Mutating a minibinder against a Herbinix SIMPL domain-containing protein

The target was a SIMPL domain-containing protein from Herbinix.

Target sequence: MENNFQIKRDQNIMTVTGTGKVKVIPDMVVIRLGVLTSGDNLSSVQEENARISQAVLESLNQIGITDIATFQYLIDKIYDFQNGIRIDRGFSVRHIFEIRTHMIDMSGIIIDTAVSMGANLVELISFEVSETETYYLEALSLALTNGTIKARSIAEKFNAKLNPIPTRIIENTSPSVSPSRTFLREDIVTTPIEPGATSIEAFVTLEFSYS

Starting binder: SELRRRLAELEERLREVRERLIRFAQRYFRVYQSGDPDAERRMRQLLEEYREIRRDLRRYLREAEEVKRQLQ

In silico complex, binder last:
């Protein structure tokens, strides 16, 4: 009989799960908006798109919005099918910017400025938390506490003494950060959009010994 | 035609509203950056002006699109 195992040490083991949640108000907004142009001549469609896109970019810079990057630039050929025949309908050019800012209250102003200069696509408004690590560590602390309280209650129910230090800690590595996202169907936003609180969650599995 | 004359009028009104919007947004941004203890109150007051600008902008854009459709 080999006793190289601590297997007998494990005969009084309980396993519990713990959860922790922190509610946080988003402090950043991500906006995706841009310009779609179309027509028969690719050079003309591209030139029009470039002119409008530049006007949009310059107007946002003028109002202090500088964290702007191209998210998507696509050129497509457009075809129709009539009586089984492919009909060439020209080209489209799609240029989407991604805008990031901590000035959440400027979201409507940003969109209206871009639209006023010719932006005709508004695809995403997402309210996000920029410093998630600190809030996740707080959620993790709550999850550890939650699991420990469960284990202590179970041990007490059976008149057992819990070893307060877990023999194993498993952290769930899929943190749940749920940003507030709005996908716009229309090129017009008629109501104010305010972020609600979002949740940052942590999950643990704890093993404890008891006696 | 009458529709072309109407479109030209709407485009002039749109130009004017765009200028109002840019000047407003620049004022709003300066207050945001200022560090003034009164900045939050001043920004709330400015948002009343913004509502009026936004209403005009969206109305003229819709009217211009409608006239463009009628010209086609």
């Amino acid at each position: 009989m080999e006793n190289n195992f601590q297997i007998k040490r494990d005969q009084n083991i309980m396993t519990v799960t713990g959860t922790g949640k922190v509610k946080v108000i988003p402090d950043m907004v991500v906006i995706r908006l841009g310009v779609l142009t179309s027509g028969d001549n690719l050079s003309s469609v591209q030139e029009e798109n470039a002119r409008i896109s530049q006007a949009v970019l310059e107007s946002l810079n003028q109002i202090g919005i500088t964290d702007i990057a191209t998210f998507q630039y696509l050129i497509d050929k457009i075809y129709d099918f009539q009586n089984g025949i492919r009909i060439d309908r020209g080209f489209s050019v799609r240029h989407i910017f991604e805008i990031r800012t901590h000035m959440i209250d400027m979201s409507g102003i940003i969109i209206d400025t871009a639209v006023s200069m010719g932006a005709n696509l508004v695809e995403l408004i997402s309210f996000e938390v920029s410093e998630t690590e600190t809030y996740y560590l707080e959620a993790l602390s709550l999850a550890l506490t939650n699991g420990t309280i469960k284990a202590r209650s179970i041990a007490e129910k059976f008149n057992a003494k819990l070893n307060p230090i877990p023999t194993r800690i498993i952290e769930n590595t899929s943190p749940s950060v749920s940003p507030s996202r709005t996908f716009l169907r229309e090129d017009i936003v008629t109501t104010p959009i305010e972020p609600g609180a979002t949740s940052i969650e942590a999950f643990v599995t704890l093993e404890f010994s008891y006696s | 035609s009458e529709l072309r004359r109407r479109l030209a009028e709407l485009e002039e009104r749109l130009r004017e509203v765009r200028e109002r919007l840019i000047r407003f947004a620049q004022r709003y941004f300066r207050v945001y950056q200022s560090g003034d203890p009164d900045a939050e109150r001043r920004m709330r007051q400015l948002l009343e002006e913004y509502r009026e600008i936004r209403r005009d902008l969206r109305r003229y854009l819709r009217e211009a699109e409608e006239v463009k459709r009628q010209l086609q």

All structures and binding effects below were predicted by a model, so experiments might show something different.

Round 1. Three mutations went into the binder's first helix: R18→I, I22→L and F29→H. R18 had packed against target S116 and hydrogen-bonded to its backbone, I22 had touched target M117, and F29 had covered target I63, G64 and M103. Predicted binding strength was far lower than for the starting design, which stayed the reference. No reliable bound arrangement emerged. Losing the S116 hydrogen bond may have hurt, but the three effects could not be separated.

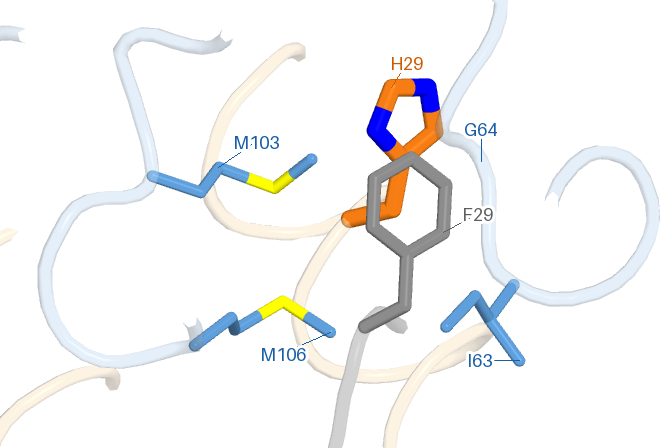
F29→H near target I63, G64, M103 and M106, with the old side chain gray, the new one orange and target residues blue. Each close-up shows one of several predicted models, with close polar atoms joined by dashes; only those that persist from model to model count as bonds in the text.

Round 2. A25→L was paired with F29→V. Both original residues had rested on target I63, with F29 also reaching target G64 and M103. Computationally, this binder compared very unfavorably with the reference and was dropped. The model could not place it with confidence. Leucine plausibly crowded a tight spot, while valine may have been too short to cover the neighboring patch.

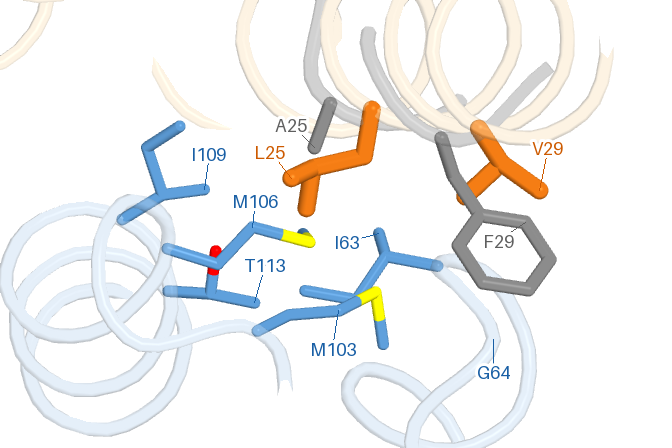
F29→V and A25→L, overlaid on the earlier pose, with target I63, G64, M103, M106, I109 and T113.

Round 3. F29→H, facing target I63, G64 and M103, returned alongside M43→L, at a second-helix position with no steady target contact. The pair was predicted to enhance affinity and became the reference. H29 kept all three contacts and added a hydrogen bond to the target G64 backbone, while L43 stayed off the interface. A ring that can both pack and hydrogen-bond probably suited this loop, though L43 may have contributed.

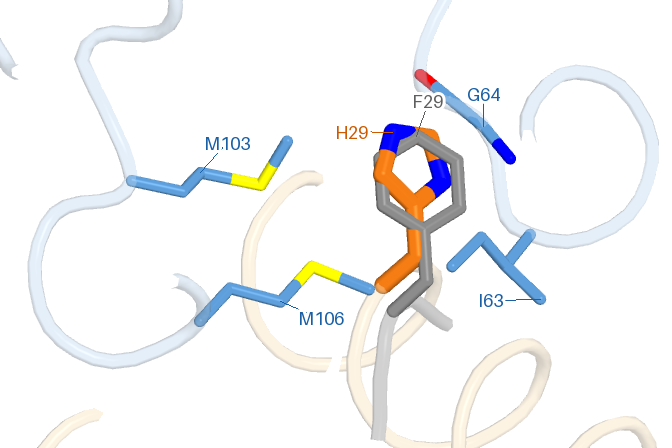
F29→H with target I63, G64, M103 and M106.

Round 4. L21→D and Y28→V changed the binder's first helix, where L21 had lain against target D112 and T113, and Y28 against target M106 and I109. Modelled binding seemed far weaker than for the reference, and neither mutation was kept. There was no trustworthy complex to inspect. Aspartate would likely repel target D112, and valine would offer the hydrophobic patch much less surface than tyrosine.

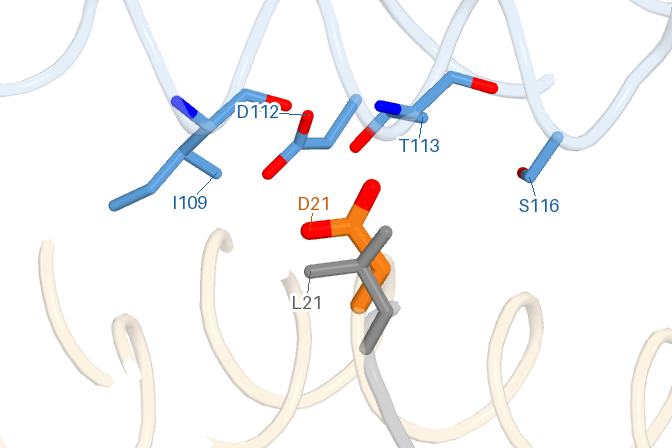
L21→D, overlaid on the earlier pose, with target I109, D112, T113 and S116.

Round 5. Y50→N was made alone. This second-helix tyrosine had packed against target I109 and hydrogen-bonded to target D112 and the backbone of G108 and I109. In the calculation, the variant bound much less favorably than the reference and was discarded. Its position on the target was uncertain, presumably because asparagine, although able to hydrogen-bond, lacked the ring's reach and packing surface.

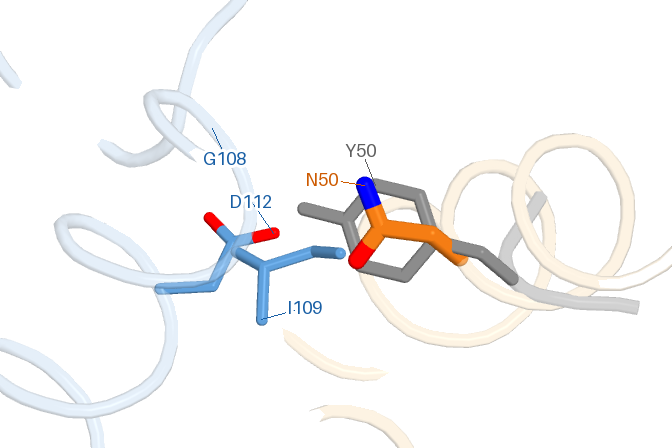
Y50→N, overlaid on the earlier pose, with target G108, I109 and D112.

Round 6. V31→A shortened a first-helix residue that had no persistent target contact. The mutation was predicted to be roughly affinity-neutral, so the reference stood. A31 made no steady contact either, which suggested that the interface depended little on this side chain.

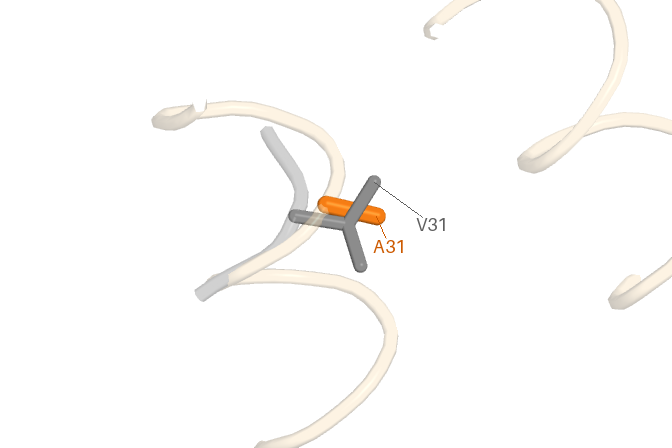
V31→A, with no target residue close enough to draw.

Round 7. L21→I came with the reversion H29→F. L21 had touched target D112 and T113, while H29 had met target I63, G64 and M103 and bonded to the G64 backbone. Predicted binding strength fell below that of the reference, which was retained. I21 reached only target T113, and F29 lost the hydrogen bond and target I63. Binder L47 gained target D105, but binder Y28 left target I109, and binder Y32 and Y50 lost hydrogen bonds to the target backbone at H102 and G108, respectively. Either mutation could have shifted the fit.

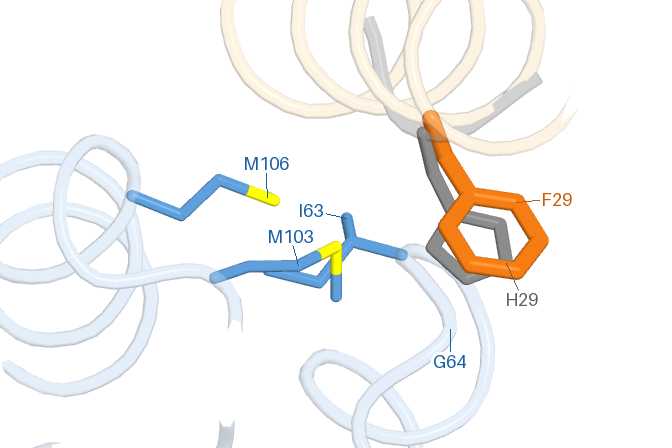
H29→F with target I63, G64, M103 and M106.

Round 8. A25→G removed a first-helix methyl group that had sat against target I63. Computationally, this binder bound more favorably than the reference and replaced it. G25 only grazed target I63, M106 and I109. Binder I22 picked up target Q62 and binder L47 picked up target D105, although binder Y32 lost its bond to target H102. Glycine usually costs helix stability, but here it may have let the surfaces settle closer, consistent with the result for leucine in round 2.

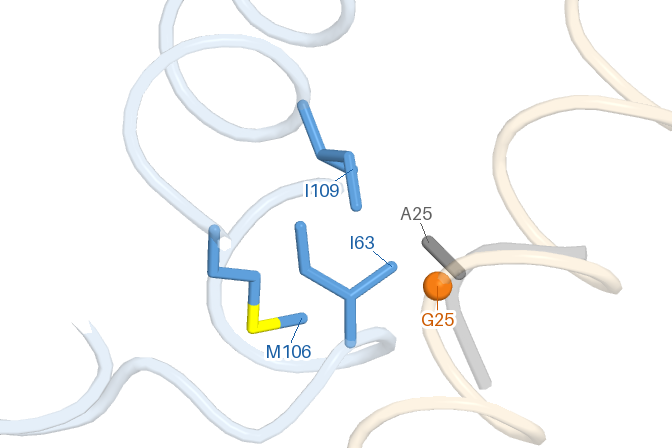
A25→G with target I63, M106 and I109.

Round 9. L61→M altered a second-helix residue that had just brushed target V115. The model treated it as about neutral for affinity, and it was not carried forward. M61 did pack against target V115 and S116, but the added contact brought no clear benefit, perhaps because ordering a flexible methionine has its own cost.

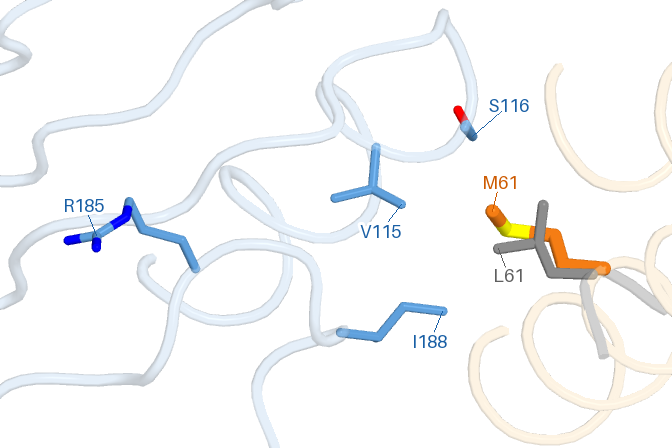
L61→M with target V115, S116, R185 and I188.

Round 10. Q33→N in the first helix and L46→A in the second replaced residues without stable target contacts. Predicted binding strength was higher than for the reference, and both were adopted. N33 lightly touched target M103, A46 made no steady contact, and binder L47 lost target D105. These contacts did not explain the gain.

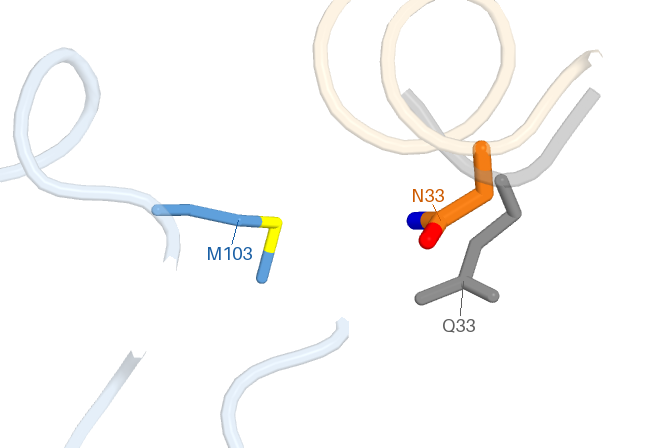
Q33→N with target M103.

Round 11. Y28→G was combined with R58→V. Y28 had packed against target M106 and I109, whereas R58, on the second helix, had only skimmed target D112, I188, V189 and T190. Computed binding compared very poorly with the reference, so both were dropped. No dependable pose was found. As in round 4, losing the Y28 ring was a likely cause, but neither round isolated it.

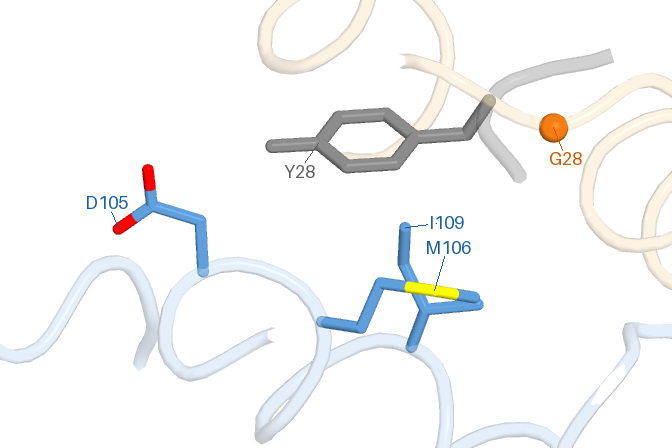
Y28→G, overlaid on the earlier pose, with target D105, M106 and I109.

Round 12. R18→W replaced the arginine that had contacted target S116 and M117 and hydrogen-bonded to the S116 backbone. It was predicted to reduce affinity sharply, leaving the reference unchanged. The model could not settle on a complex. A bulky, rigid indole probably could not reach that backbone as a flexible, polar-tipped side chain could.

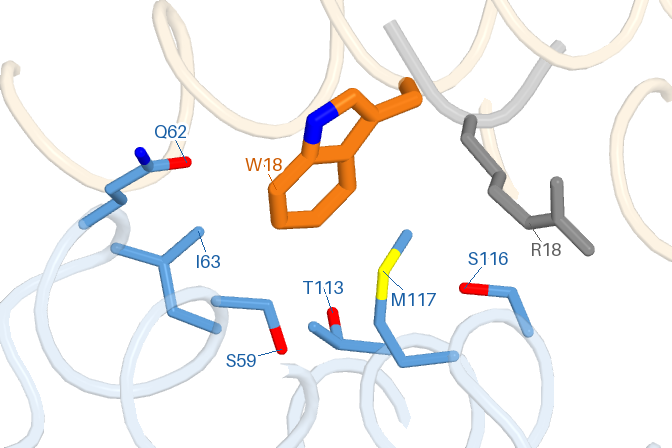
R18→W with target S59, Q62, I63, T113, S116 and M117.

Round 13. I22→V and R58→Q were made together. By then I22 lay against target S59, Q62, I63 and M117, while R58 had glancing contacts with target D112, I188, V189 and T190. Modelled binding seemed weaker than for the reference, and neither was kept. V22 retained only target Q62, and Q58 merely grazed target D112. The lost packing at position 22 looked the likelier cause, although removing a positive charge near target D112 could also have mattered.

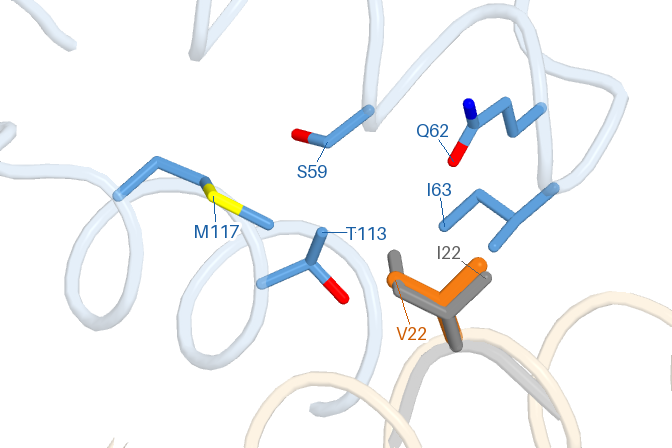
I22→V with target S59, Q62, I63, T113 and M117.

Round 14. Y50→R exchanged the tyrosine that had hydrogen-bonded to target G108, I109 and D112 and rested on I109. Computationally, the binder bound far less favorably than the reference and was set aside. It could not be positioned reliably. Arginine might in principle pair with target D112, but together with round 5 this suggested that the site needed tyrosine's combination of ring and hydroxyl.

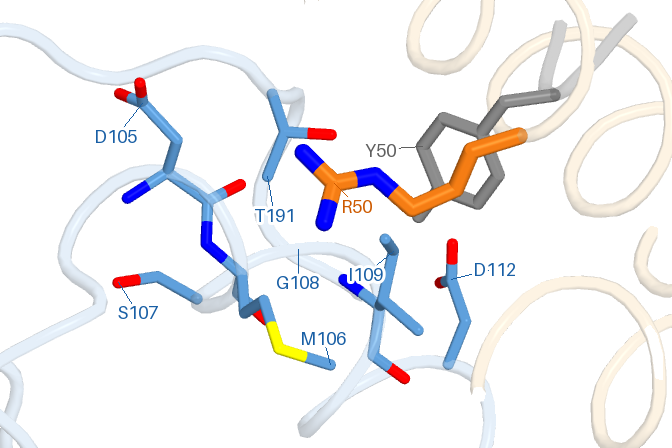
Y50→R, overlaid on the earlier pose, with target residues including G108, I109 and D112.

Round 15. R13→K, R18→K and F24→V all fell in the first helix. R13 had no steady target contact, R18 had bonded to the target S116 backbone and touched S116 and M117, and F24 had leaned on target I109. The set was predicted to enhance affinity and became the reference. K18 preserved the packing and hydrogen bond at target S116 but not the M117 contact, while K13 and V24 made no lasting contacts. Binder Y28 traded target I109 for M103, and binder L47 regained target D105. Binder Y50 added packing on target G108 but lost its bond to I109, and binder L57 left target S116. Lysine apparently filled arginine's role, and the smaller valine may have let its neighbors rearrange, but no single mutation could be credited.

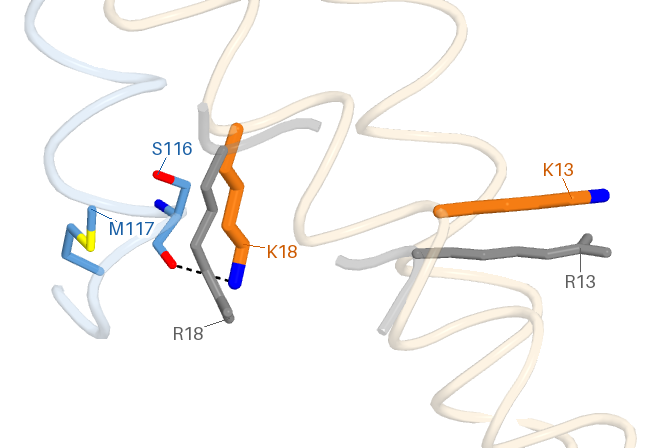
R18→K and R13→K with target S116 and M117.

The best design overall came from round 15 and carried R13→K, R18→K, F24→V, A25→G, F29→H, Q33→N, M43→L and L46→A. It was predicted to bind far better than the start, with a confidently modelled interface.

Final binder: SELRRRLAELEEKLREVKERLIRVGQRYHRVYNSGDPDAERRLRQALEEYREIRRDLRRYLREAEEVKRQLQ

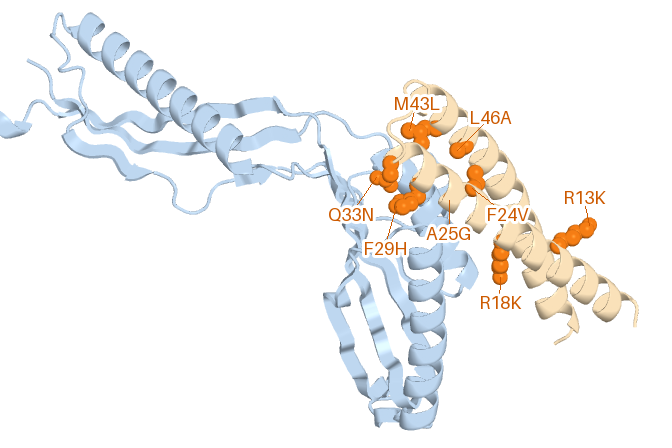
The final complex, with the target pale blue, the binder pale orange and side chains that differ from the start as orange spheres.

Against this target, the predictions favored tyrosine at binder position 50, packing on target G108, I109 and D112 and hydrogen-bonding to G108 and D112. They also favored a long, flexible donor such as lysine or arginine at 18 for the target S116 backbone, and glycine at 25 beside target I63. Less directly, combined mutations supported leucine at 21 against target D112 and T113, isoleucine at 22 against target S59 and I63, tyrosine at 28 over target M103 and M106, and histidine at 29 over target I63, G64 and M103, though its hydrogen bond was absent from the final model. Binder Q26, Y32, L47 and R58 completed the interface, meeting target Q62/I63, M103, D105 and V189, respectively.

The clearest things to avoid were asparagine or arginine at binder position 50 and tryptophan at 18. With less certainty, the predictions also disfavored bulk at 25, an acid at 21 and smaller side chains at 22 or 28.